# Substitutions in a minibinder against a bacterial TIR domain

Target, a TIR domain-containing protein from a Leptospiraceae bacterium: MEEEKVPKTFISYSWDSEEHKEKMLQLAESLREAGVDCALDQFETSPEEGWAKWMINQVNEADYVLMVCTETYHRRATGHEEEGKGKGVTWEGAVITNLVYNSNSKNNKFIPVLFNIEDQKYIPIFLGSNTFYVLNKFDFEDNGYERCYRHITQQPEVVKKPLGKKIILPKRK

Starting 64-residue minibinder: QLSEARYDVITNFAQLMEGELSAEEAERFARSLENSPELSEYYERKFGPFRDEFKAALDRARRR

The two are predicted to dock like this:
Amino acid sequence: MEEEKVPKTFISYSWDSEEHKEKMLQLAESLREAGVDCALDQFETSPEEGWAKWMINQVNEADYVLMVCTETYHRRATGHEEEGKGKGVTWEGAVITNLVYNSNSKNNKFIPVLFNIEDQKYIPIFLGSNTFYVLNKFDFEDNGYERCYRHITQQPEVVKKPLGKKIILPKRK
Amino acid sequence: QLSEARYDVITNFAQLMEGELSAEEAERFARSLENSPELSEYYERKFGPFRDEFKAALDRARRR
């Protein structure tokens, strides 16, 4: 019997609205039901190590971090709308952005997640080349959710075949 | 290396701002910035907008 490692995932998001917070809970719960050990601040009452240390530990320990990119998330992380010269930035947003930027992790650990394709512009620039997913629903009827799940669980849709032997071609004249 | 020192700046800053550092730890962090022009420059570039909050958090930690 083969023992499979349970994937660990952390959801990094901003508290845009009560509806948004409820959506994050639904996403985390759907992933946990599907066998992903998904961490969310809403599952914690008061971490013994404190909220800052707890978040740092989640980012370090996770196999993948889902970064839910919205206008609010982007503003709090970078503080720059075109005219907002530092307005709206929070120290919490700056911390998560710099933790991600200064991680020596593989590029595919930090996964931008969107609920609307229009929010692609809110993906932080240094993650702009990362594969991202648009989630319309939190089940496998949604292609975005399925692809995100395949990423987190390392279940690529197309399996890379083993390398074949080199074909020796005849010499030409 | 350098990325480790920068990582420590980020994590100490976050813990200071949440009130998670002791007075001794907060003072050690402050001294580490003061004693390294490179780390001080890095801190200002990334967290400079929060200077007032940083000073308030340091003052709170020092009063423990």
């Amino acid at each position: 019997m083969e023992e499979e490692k349970v994937p660990k995932t952390f959801i990094s998001y901003s508290w845009d609205s009560e509806e948004h917070k409820e959506k994050m809970l639904q996403l985390a719960e759907s992933l946990r039901e599907a066998g992903v050990d998904c961490a969310l601040d809403q599952f914690e009452t008061s971490p013994e190590e404190g909220w800052a240390k707890w978040m740092i530990n989640q980012v370090n320990e996770a196999d993948y971090v889902l970064m839910v990119c919205t206008e609010t998330y982007h503003r709090r992380a970078t503080g720059h709308e075109e005219e907002g010269k530092g307005k709206g930035v929070t120290w919490e947003g700056a911390v998560i952005t710099n933790l991600v930027y200064n991680s020596n992790s593989k590029n595919n650990k930090f996964i931008p997640v969107l609920f609307n394709i229009e929010d692609q512009k809110y993906i932080p620039i240094f993650l702009g080349s990362n594969t991202f997913y648009v989630l319309n629903k939190f089940d496998f009827e949604d292609n975005g959710y399925e692809r995100c799940y395949r990423h987190i669980t390392q279940q690529p849709e197309v399996v890379k075949k083993p390398l074949g032997k080199k074909i020796i071609l005849p010499k030409r004249k | 290396q350098l990325s480790e020192a920068r990582y420590d700046v980020i994590t100490n800053f976050a813990q200071l701002m949440e009130g998670e550092l002791s007075a001794e730890e907060a003072e050690r962090f402050a001294r580490s910035l003061e004693n390294s022009p490179e780390l001080s420059e890095y801190y200002e570039r990334k967290f400079g907008p929060f200077r007032d909050e940083f000073k308030a958090a340091l003052d709170r930690a020092r009063r423990r």

The target site is largely helical. Trp91, Ala94, Val95 and Leu99 form a hydrophobic patch, bordered by Asn98 and Asn102 and adjoined by the stretch from Gly50 to Asn60. The binder meets it with helices 1 and 3 and two loops.

Every structure and outcome here is computed, and nothing has been measured. Each variant is made from, and compared with, the running best, initially the starting design. All substitutions are in the binder.

## Glutamate 18 to proline, glutamate 20 to methionine

Glu18, in helix 1, touches target Ala52 and Trp91, close to the like-charged Glu92. Glu20, in the following loop, hydrogen-bonds to the target backbone at Trp51, Ala52 and Lys53. Predicted binding is greatly diminished by the pair, and no reliable complex emerges. Proline may distort the helix, and methionine cannot replicate those bonds.

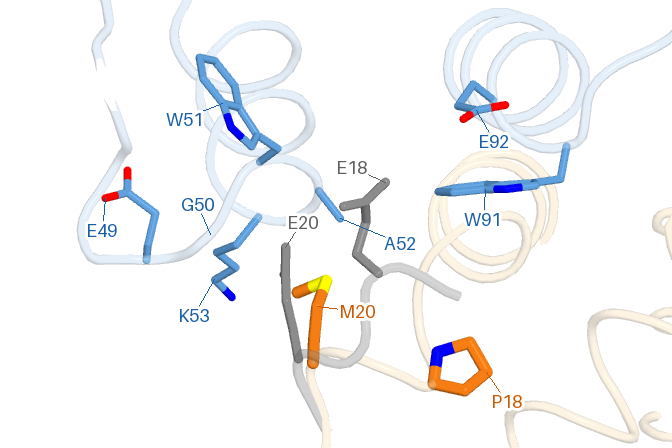
Pro18 and Met20 overlaid on the earlier pose near target Ala52 and Trp91, with old side chains gray, new ones orange and target residues blue. In every panel, a dashed line is a polar contact in that particular model; some don't hold up in repeat predictions, and the text doesn't count them.

## Phenylalanine 50 to leucine

Phe50 reaches from a loop to target Val89, Thr90, Trp91 and Ala94. The predicted outcome is a loss of binding, with the pose uncertain. Leucine is also hydrophobic, so the ring's size and flatness probably matter.

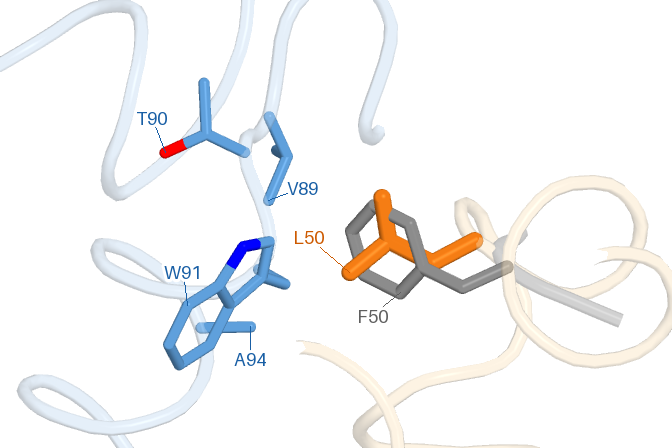
Phenylalanine 50 to leucine beside target Val89, Thr90, Trp91 and Ala94.

## Glutamate 18 to isoleucine, glutamate 20 to leucine

The glutamates facing target Trp91 and the backbone around Ala52 both turn hydrophobic. The variant is classified as strongly affinity-reducing in prediction and has no dependable pose. Leucine may leave backbone groups without a polar partner, though isoleucine could also contribute.

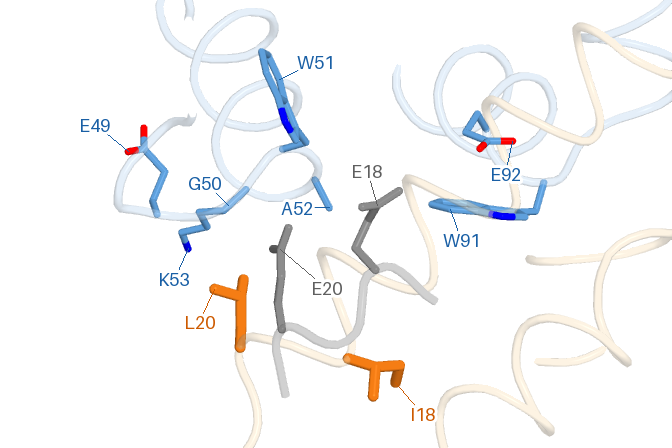
Ile18 and Leu20 overlaid on the earlier pose near target Ala52 and Trp91.

## Alanine 14 to phenylalanine, glutamate 20 to tyrosine

Ala14, in helix 1, rests against target Val95, while Glu20 bonds to the target backbone. Once both are aromatic, expected affinity is much lower and the binder's placement is unresolved. Either ring may be too bulky.

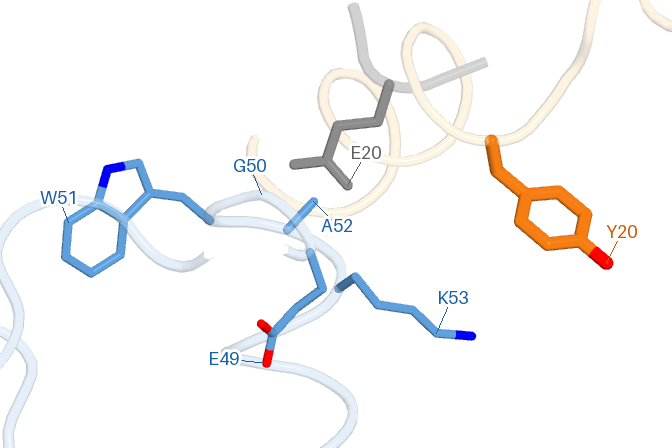
Glutamate 20 to tyrosine, overlaid on the earlier pose beside target Glu49 through Lys53.

## Phenylalanine 13 to tyrosine, glutamine 15 to glutamate

In helix 1, Phe13 lies against target Trp91 and Val95, and Gln15 grazes Ala52 and Lys53. The takeaway is that modelled binding deteriorates, leaving no trustworthy pose. A hydroxyl may be costly in this nonpolar patch, but the added charge is not tested separately.

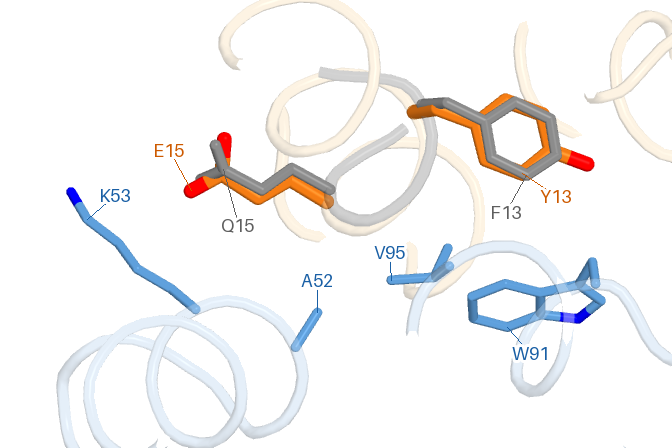
Tyr13 and Glu15 with target Ala52, Lys53, Trp91 and Val95.

## Glutamate 20 to leucine, phenylalanine 50 to histidine

Glu20 supplies backbone hydrogen bonds, and Phe50 covers target Val89 through Trp91. Should these substitutions be adopted, the target is predicted to be held far more weakly. The pose is unsettled, perhaps because a polar contact turns greasy while a greasy one turns polar.

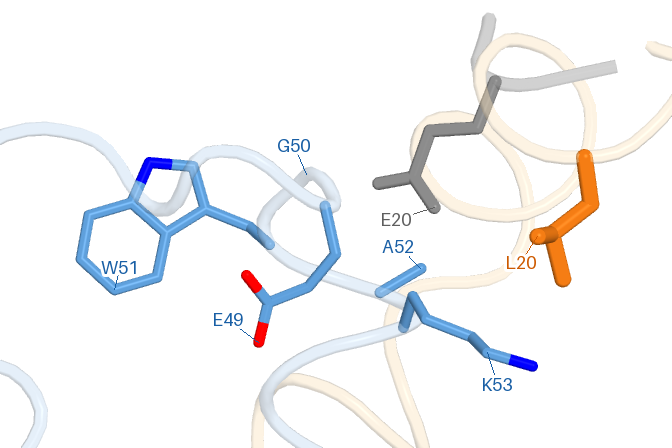
Glutamate 20 to leucine, overlaid on the earlier pose near target Trp51 and Ala52.

## Glutamate 20 to methionine, phenylalanine 47 to serine

Here Glu20, the backbone partner, changes with Phe47, which extends from helix 3 to target Ala94, Val95 and Asn98. Computed binding is sharply diminished, with no credible complex. Serine would leave much of the ring's space empty, possibly compounding the loss of Glu20's bonds.

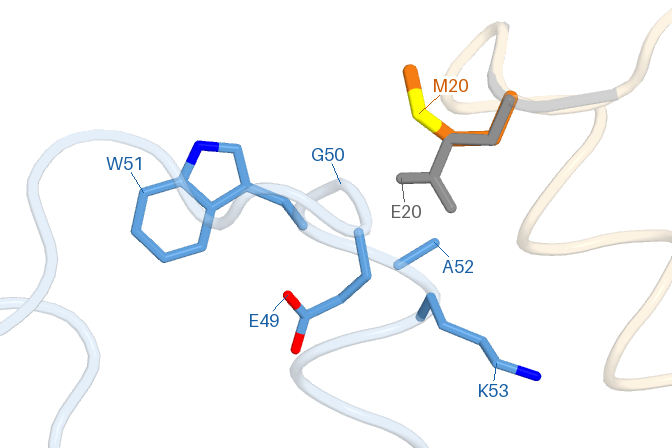
Glutamate 20 to methionine, overlaid on the earlier pose near target Gly50 through Lys53.

## Glutamate 20 to lysine

This reverses the charge that faces the target backbone at Trp51 through Lys53. The predicted outcome is no real change in binding, and the starting design remains the running best.

Lys20 hydrogen-bonds to the backbone of target Glu48 and touches Glu49 and Gly50. Helix 1 gains contacts with Lys53 but loses some with Ile56, Leu99 and Asn102. Glutamate is thus replaceable, apparently by a polar residue that finds another backbone partner.

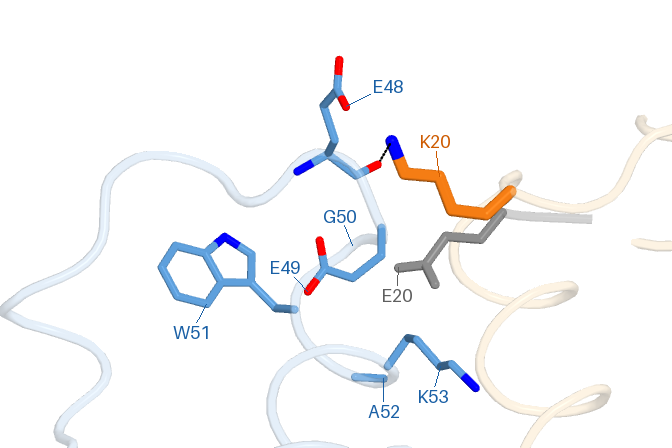
Glutamate 20 to lysine beside target Glu48, Glu49 and Gly50.

## Alanine 14 to isoleucine, phenylalanine 47 to isoleucine

Both original residues touch target Val95. The prediction classes this variant as strongly affinity-reducing and offers no firm pose. Branched isoleucine may crowd position 14 while underfilling position 47.

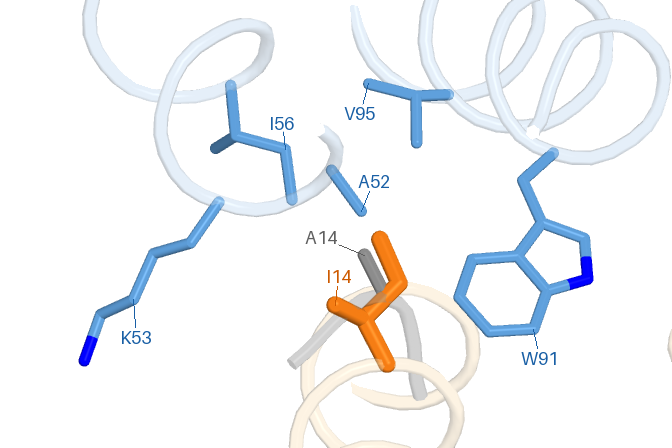
Alanine 14 to isoleucine near target Ile56, Trp91 and Val95.

## Alanine 14 to phenylalanine, tyrosine 42 to arginine

Ala14 meets target Val95, and Tyr42, in helix 3, hydrogen-bonds to Asn102. With both replaced, predicted affinity is much lower and the docking is uncertain. Crowding at position 14 is again plausible, as is disruption of the tyrosine's bond.

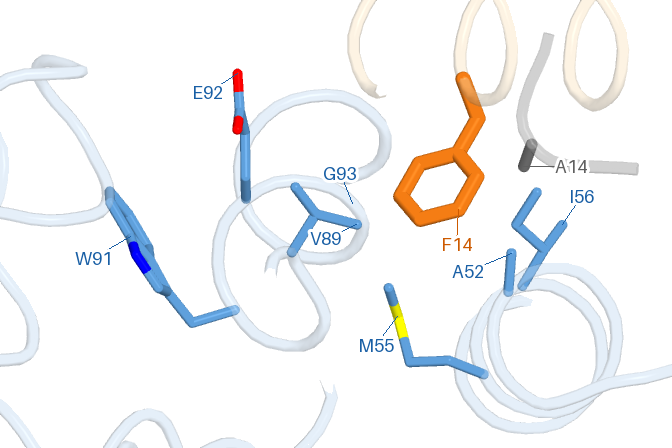
Alanine 14 to phenylalanine near target Ala52, Met55, Ile56 and Trp91.

## Threonine 11 to leucine, alanine 14 to aspartate

These helix 1 residues touch target Ile56 and Val95, respectively. Modelled binding deteriorates severely, and no convincing pose remains. Burying aspartate's charge against hydrophobic residues is a likely cost, although leucine's share is unknown.

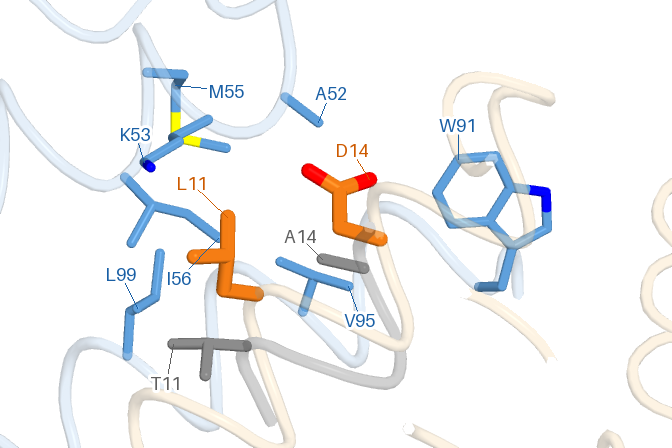
Leu11 and Asp14 near target Ile56, Trp91 and Val95.

## Leucine 2 to methionine, proline 49 to glycine

Neither Leu2, in helix 1, nor Pro49, in a loop, makes lasting contact with the target. With this pair adopted, the target is predicted to be held more tightly, and the variant becomes the running best.

The new residues also stay off the target, and Glu20 loses its bond to target Lys53, so contacts do not explain the gain. Glycine might let the loop carrying Phe50 settle more easily.

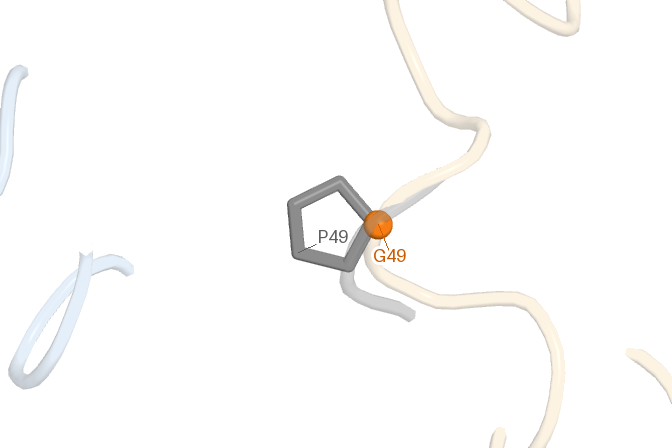
Proline 49 to glycine, with no target residue near enough to draw.

## Tyrosine 7 to histidine, alanine 14 to methionine

In the running best, Tyr7 of helix 1 touches target Leu99, and Ala14 touches Val95. Predicted binding is greatly diminished by these changes, and the pose is unreliable. Methionine may be another oversized occupant of position 14, though histidine could also be responsible.

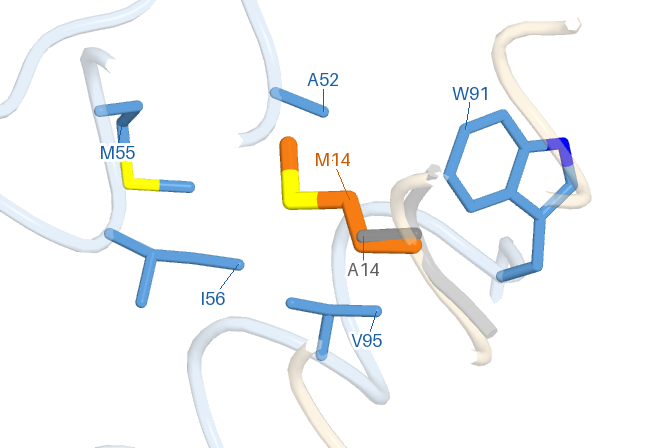
Alanine 14 to methionine near target Met55, Ile56, Trp91 and Val95.

## Glutamine 1 to serine, lysine 46 to serine

Gln1 has no persistent target contact, while Lys46, in helix 3, leans on target Asn98. The computed outcome is a gain in binding, making this the running best.

Ser46 hydrogen-bonds to Asn98, and binder Gln15 gains contact with target Lys53. A short hydroxyl plausibly suits asparagine's amide, but the two serines are not tested apart.

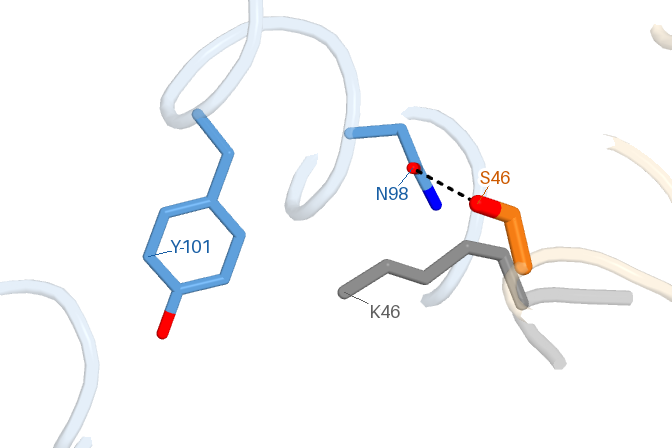
Lysine 46 to serine beside target Asn98 and Tyr101.

## Methionine 17 to tyrosine, serine 46 to glycine

Met17, in helix 1, lies against target Trp91, and Ser46 bonds to Asn98. The predicted classification is strongly affinity-reducing.

Tyr17 still meets Trp91, but Gly46 only brushes Ala94 and Asn98. Binder Tyr42, which bonds to Asn98 in the running best, lets go too, and Ala14 trades Val95 for Trp91. Lost hydrogen bonds and shifted packing may both contribute.

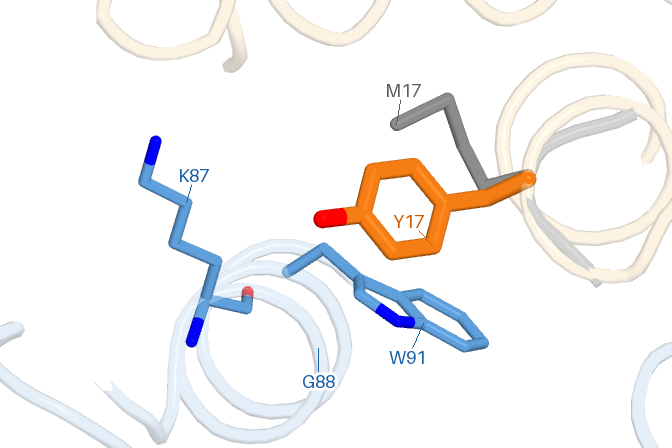
Methionine 17 to tyrosine near target Lys87, Gly88 and Trp91.

## Tyrosine 7 to isoleucine, glutamate 18 to threonine

Tyr7 touches target Leu99, while Glu18 touches Ala52 and Trp91 near Glu92. Once both substitutions are in, expected affinity is essentially unchanged, so neither is kept.

Ile7 meets Asn102, and Thr18 retains Trp91 without the charge repulsion. Binder Tyr42 gains a hydrogen bond to Asn102 as Ser3 loses one, and Ile10 gains contact with Val95. Gains and losses may cancel.

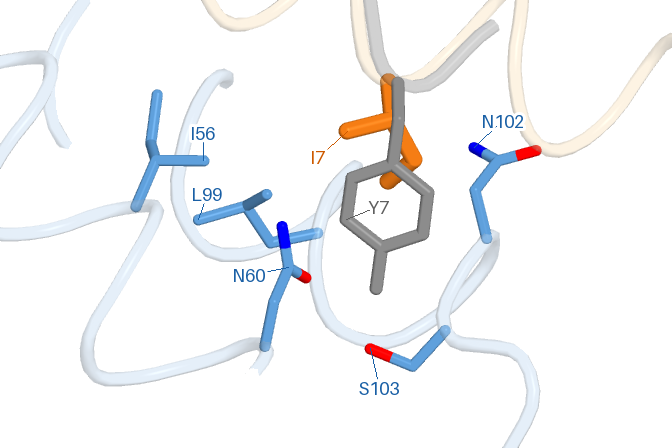
Tyrosine 7 to isoleucine near target Ile56, Leu99 and Asn102.

## Serine 46 to aspartate

Only the serine that bonds to target Asn98 changes. The takeaway is that predicted binding deteriorates sharply.

Asp46 touches Asn98 without a hydrogen bond. Binder Met2 reaches Asn102, but the bonds from Tyr42 to Asn98 and from Ser3 to Asn102 disappear. Aspartate, charged and normally unable to donate a side-chain hydrogen bond, seems to upset this polar network.

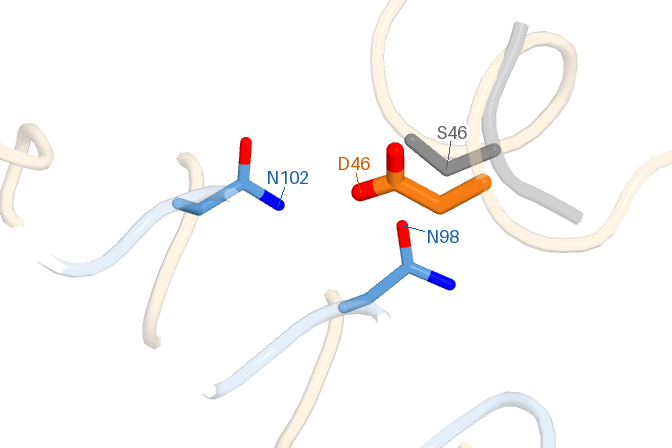
Serine 46 to aspartate beside target Asn98 and Asn102.

## Glutamate 18 to alanine

Glu18 still meets target Ala52 and Trp91, with the acidic Glu92 nearby. With alanine adopted, the target is expected to be held more tightly, and this variant becomes the running best.

Ala18 keeps the Trp91 contact, and binder Glu20 regains its bond to the Lys53 backbone. Relief of charge repulsion is a likely reason. Proline, isoleucine and threonine also remove the charge, but they suit helices less well, and each came with a second substitution.

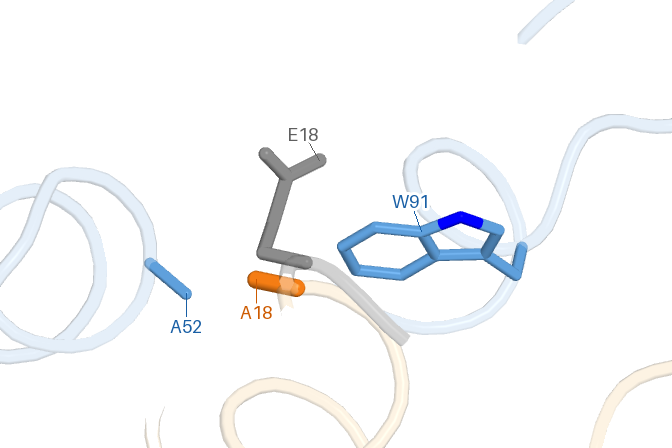
Glutamate 18 to alanine beside target Ala52 and Trp91.

## Phenylalanine 47 to glutamate, glutamate 53 to valine

Phe47 covers target Ala94, Val95 and Asn98, whereas binder Glu53, in helix 4, only skims target Lys87. Computed binding is greatly diminished, and the complex cannot be placed with confidence. A charge replacing the ring on a hydrophobic patch is the likelier cause, though it is not isolated.

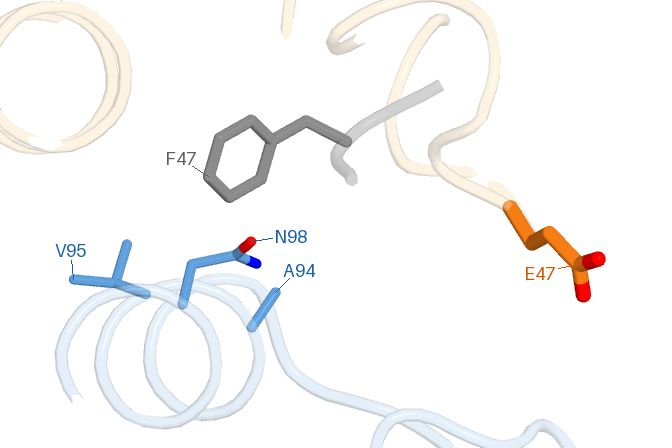
Phenylalanine 47 to glutamate, overlaid on the earlier pose beside target Ala94, Val95 and Asn98.

## The resulting design

The best design overall carries Ser1, Met2, Ala18, Ser46 and Gly49. It is predicted to bind far better than the start, with a confidently modelled interface.

Final sequence: SMSEARYDVITNFAQLMAGELSAEEAERFARSLENSPELSEYYERSFGGFRDEFKAALDRARRR

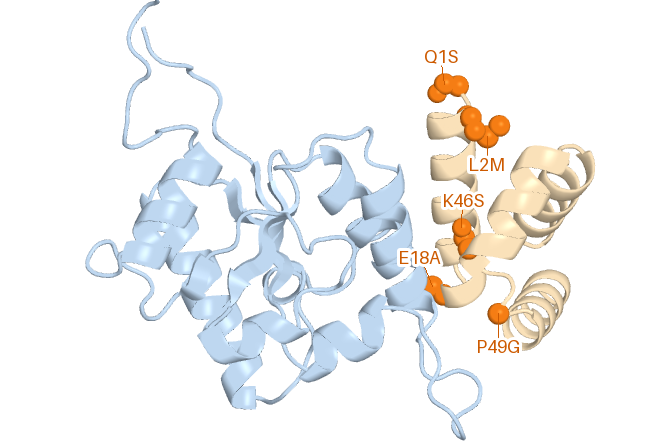
The final complex, with the target pale blue, the binder pale orange and side chains that differ from the start as orange spheres.

## What this target wants from a binder

The predictions favor hydrophobic cover over target Trp91, Ala94 and Val95, supplied by binder Phe13, Met17, Phe47 and Phe50 around a small Ala14. Tyr7, Ile10 and Thr11 extend the contact toward target Ile56 and Leu99. Shrinking the rings, making them polar or enlarging Ala14 is disfavored, although among these changes only leucine at position 50 is tested alone.

At the edges, the predictions favor well-matched hydrogen bonds: Ser46 and Tyr42 to target Asn98, the Ser3 backbone to Asn102, and a polar residue at position 20, glutamate or lysine, to the target backbone. Position 18 does best as small, uncharged alanine. The choices to avoid are aspartate at 46, an acid at 18 beside target Glu92 and, on the evidence of paired substitutions, hydrophobic side chains at 20.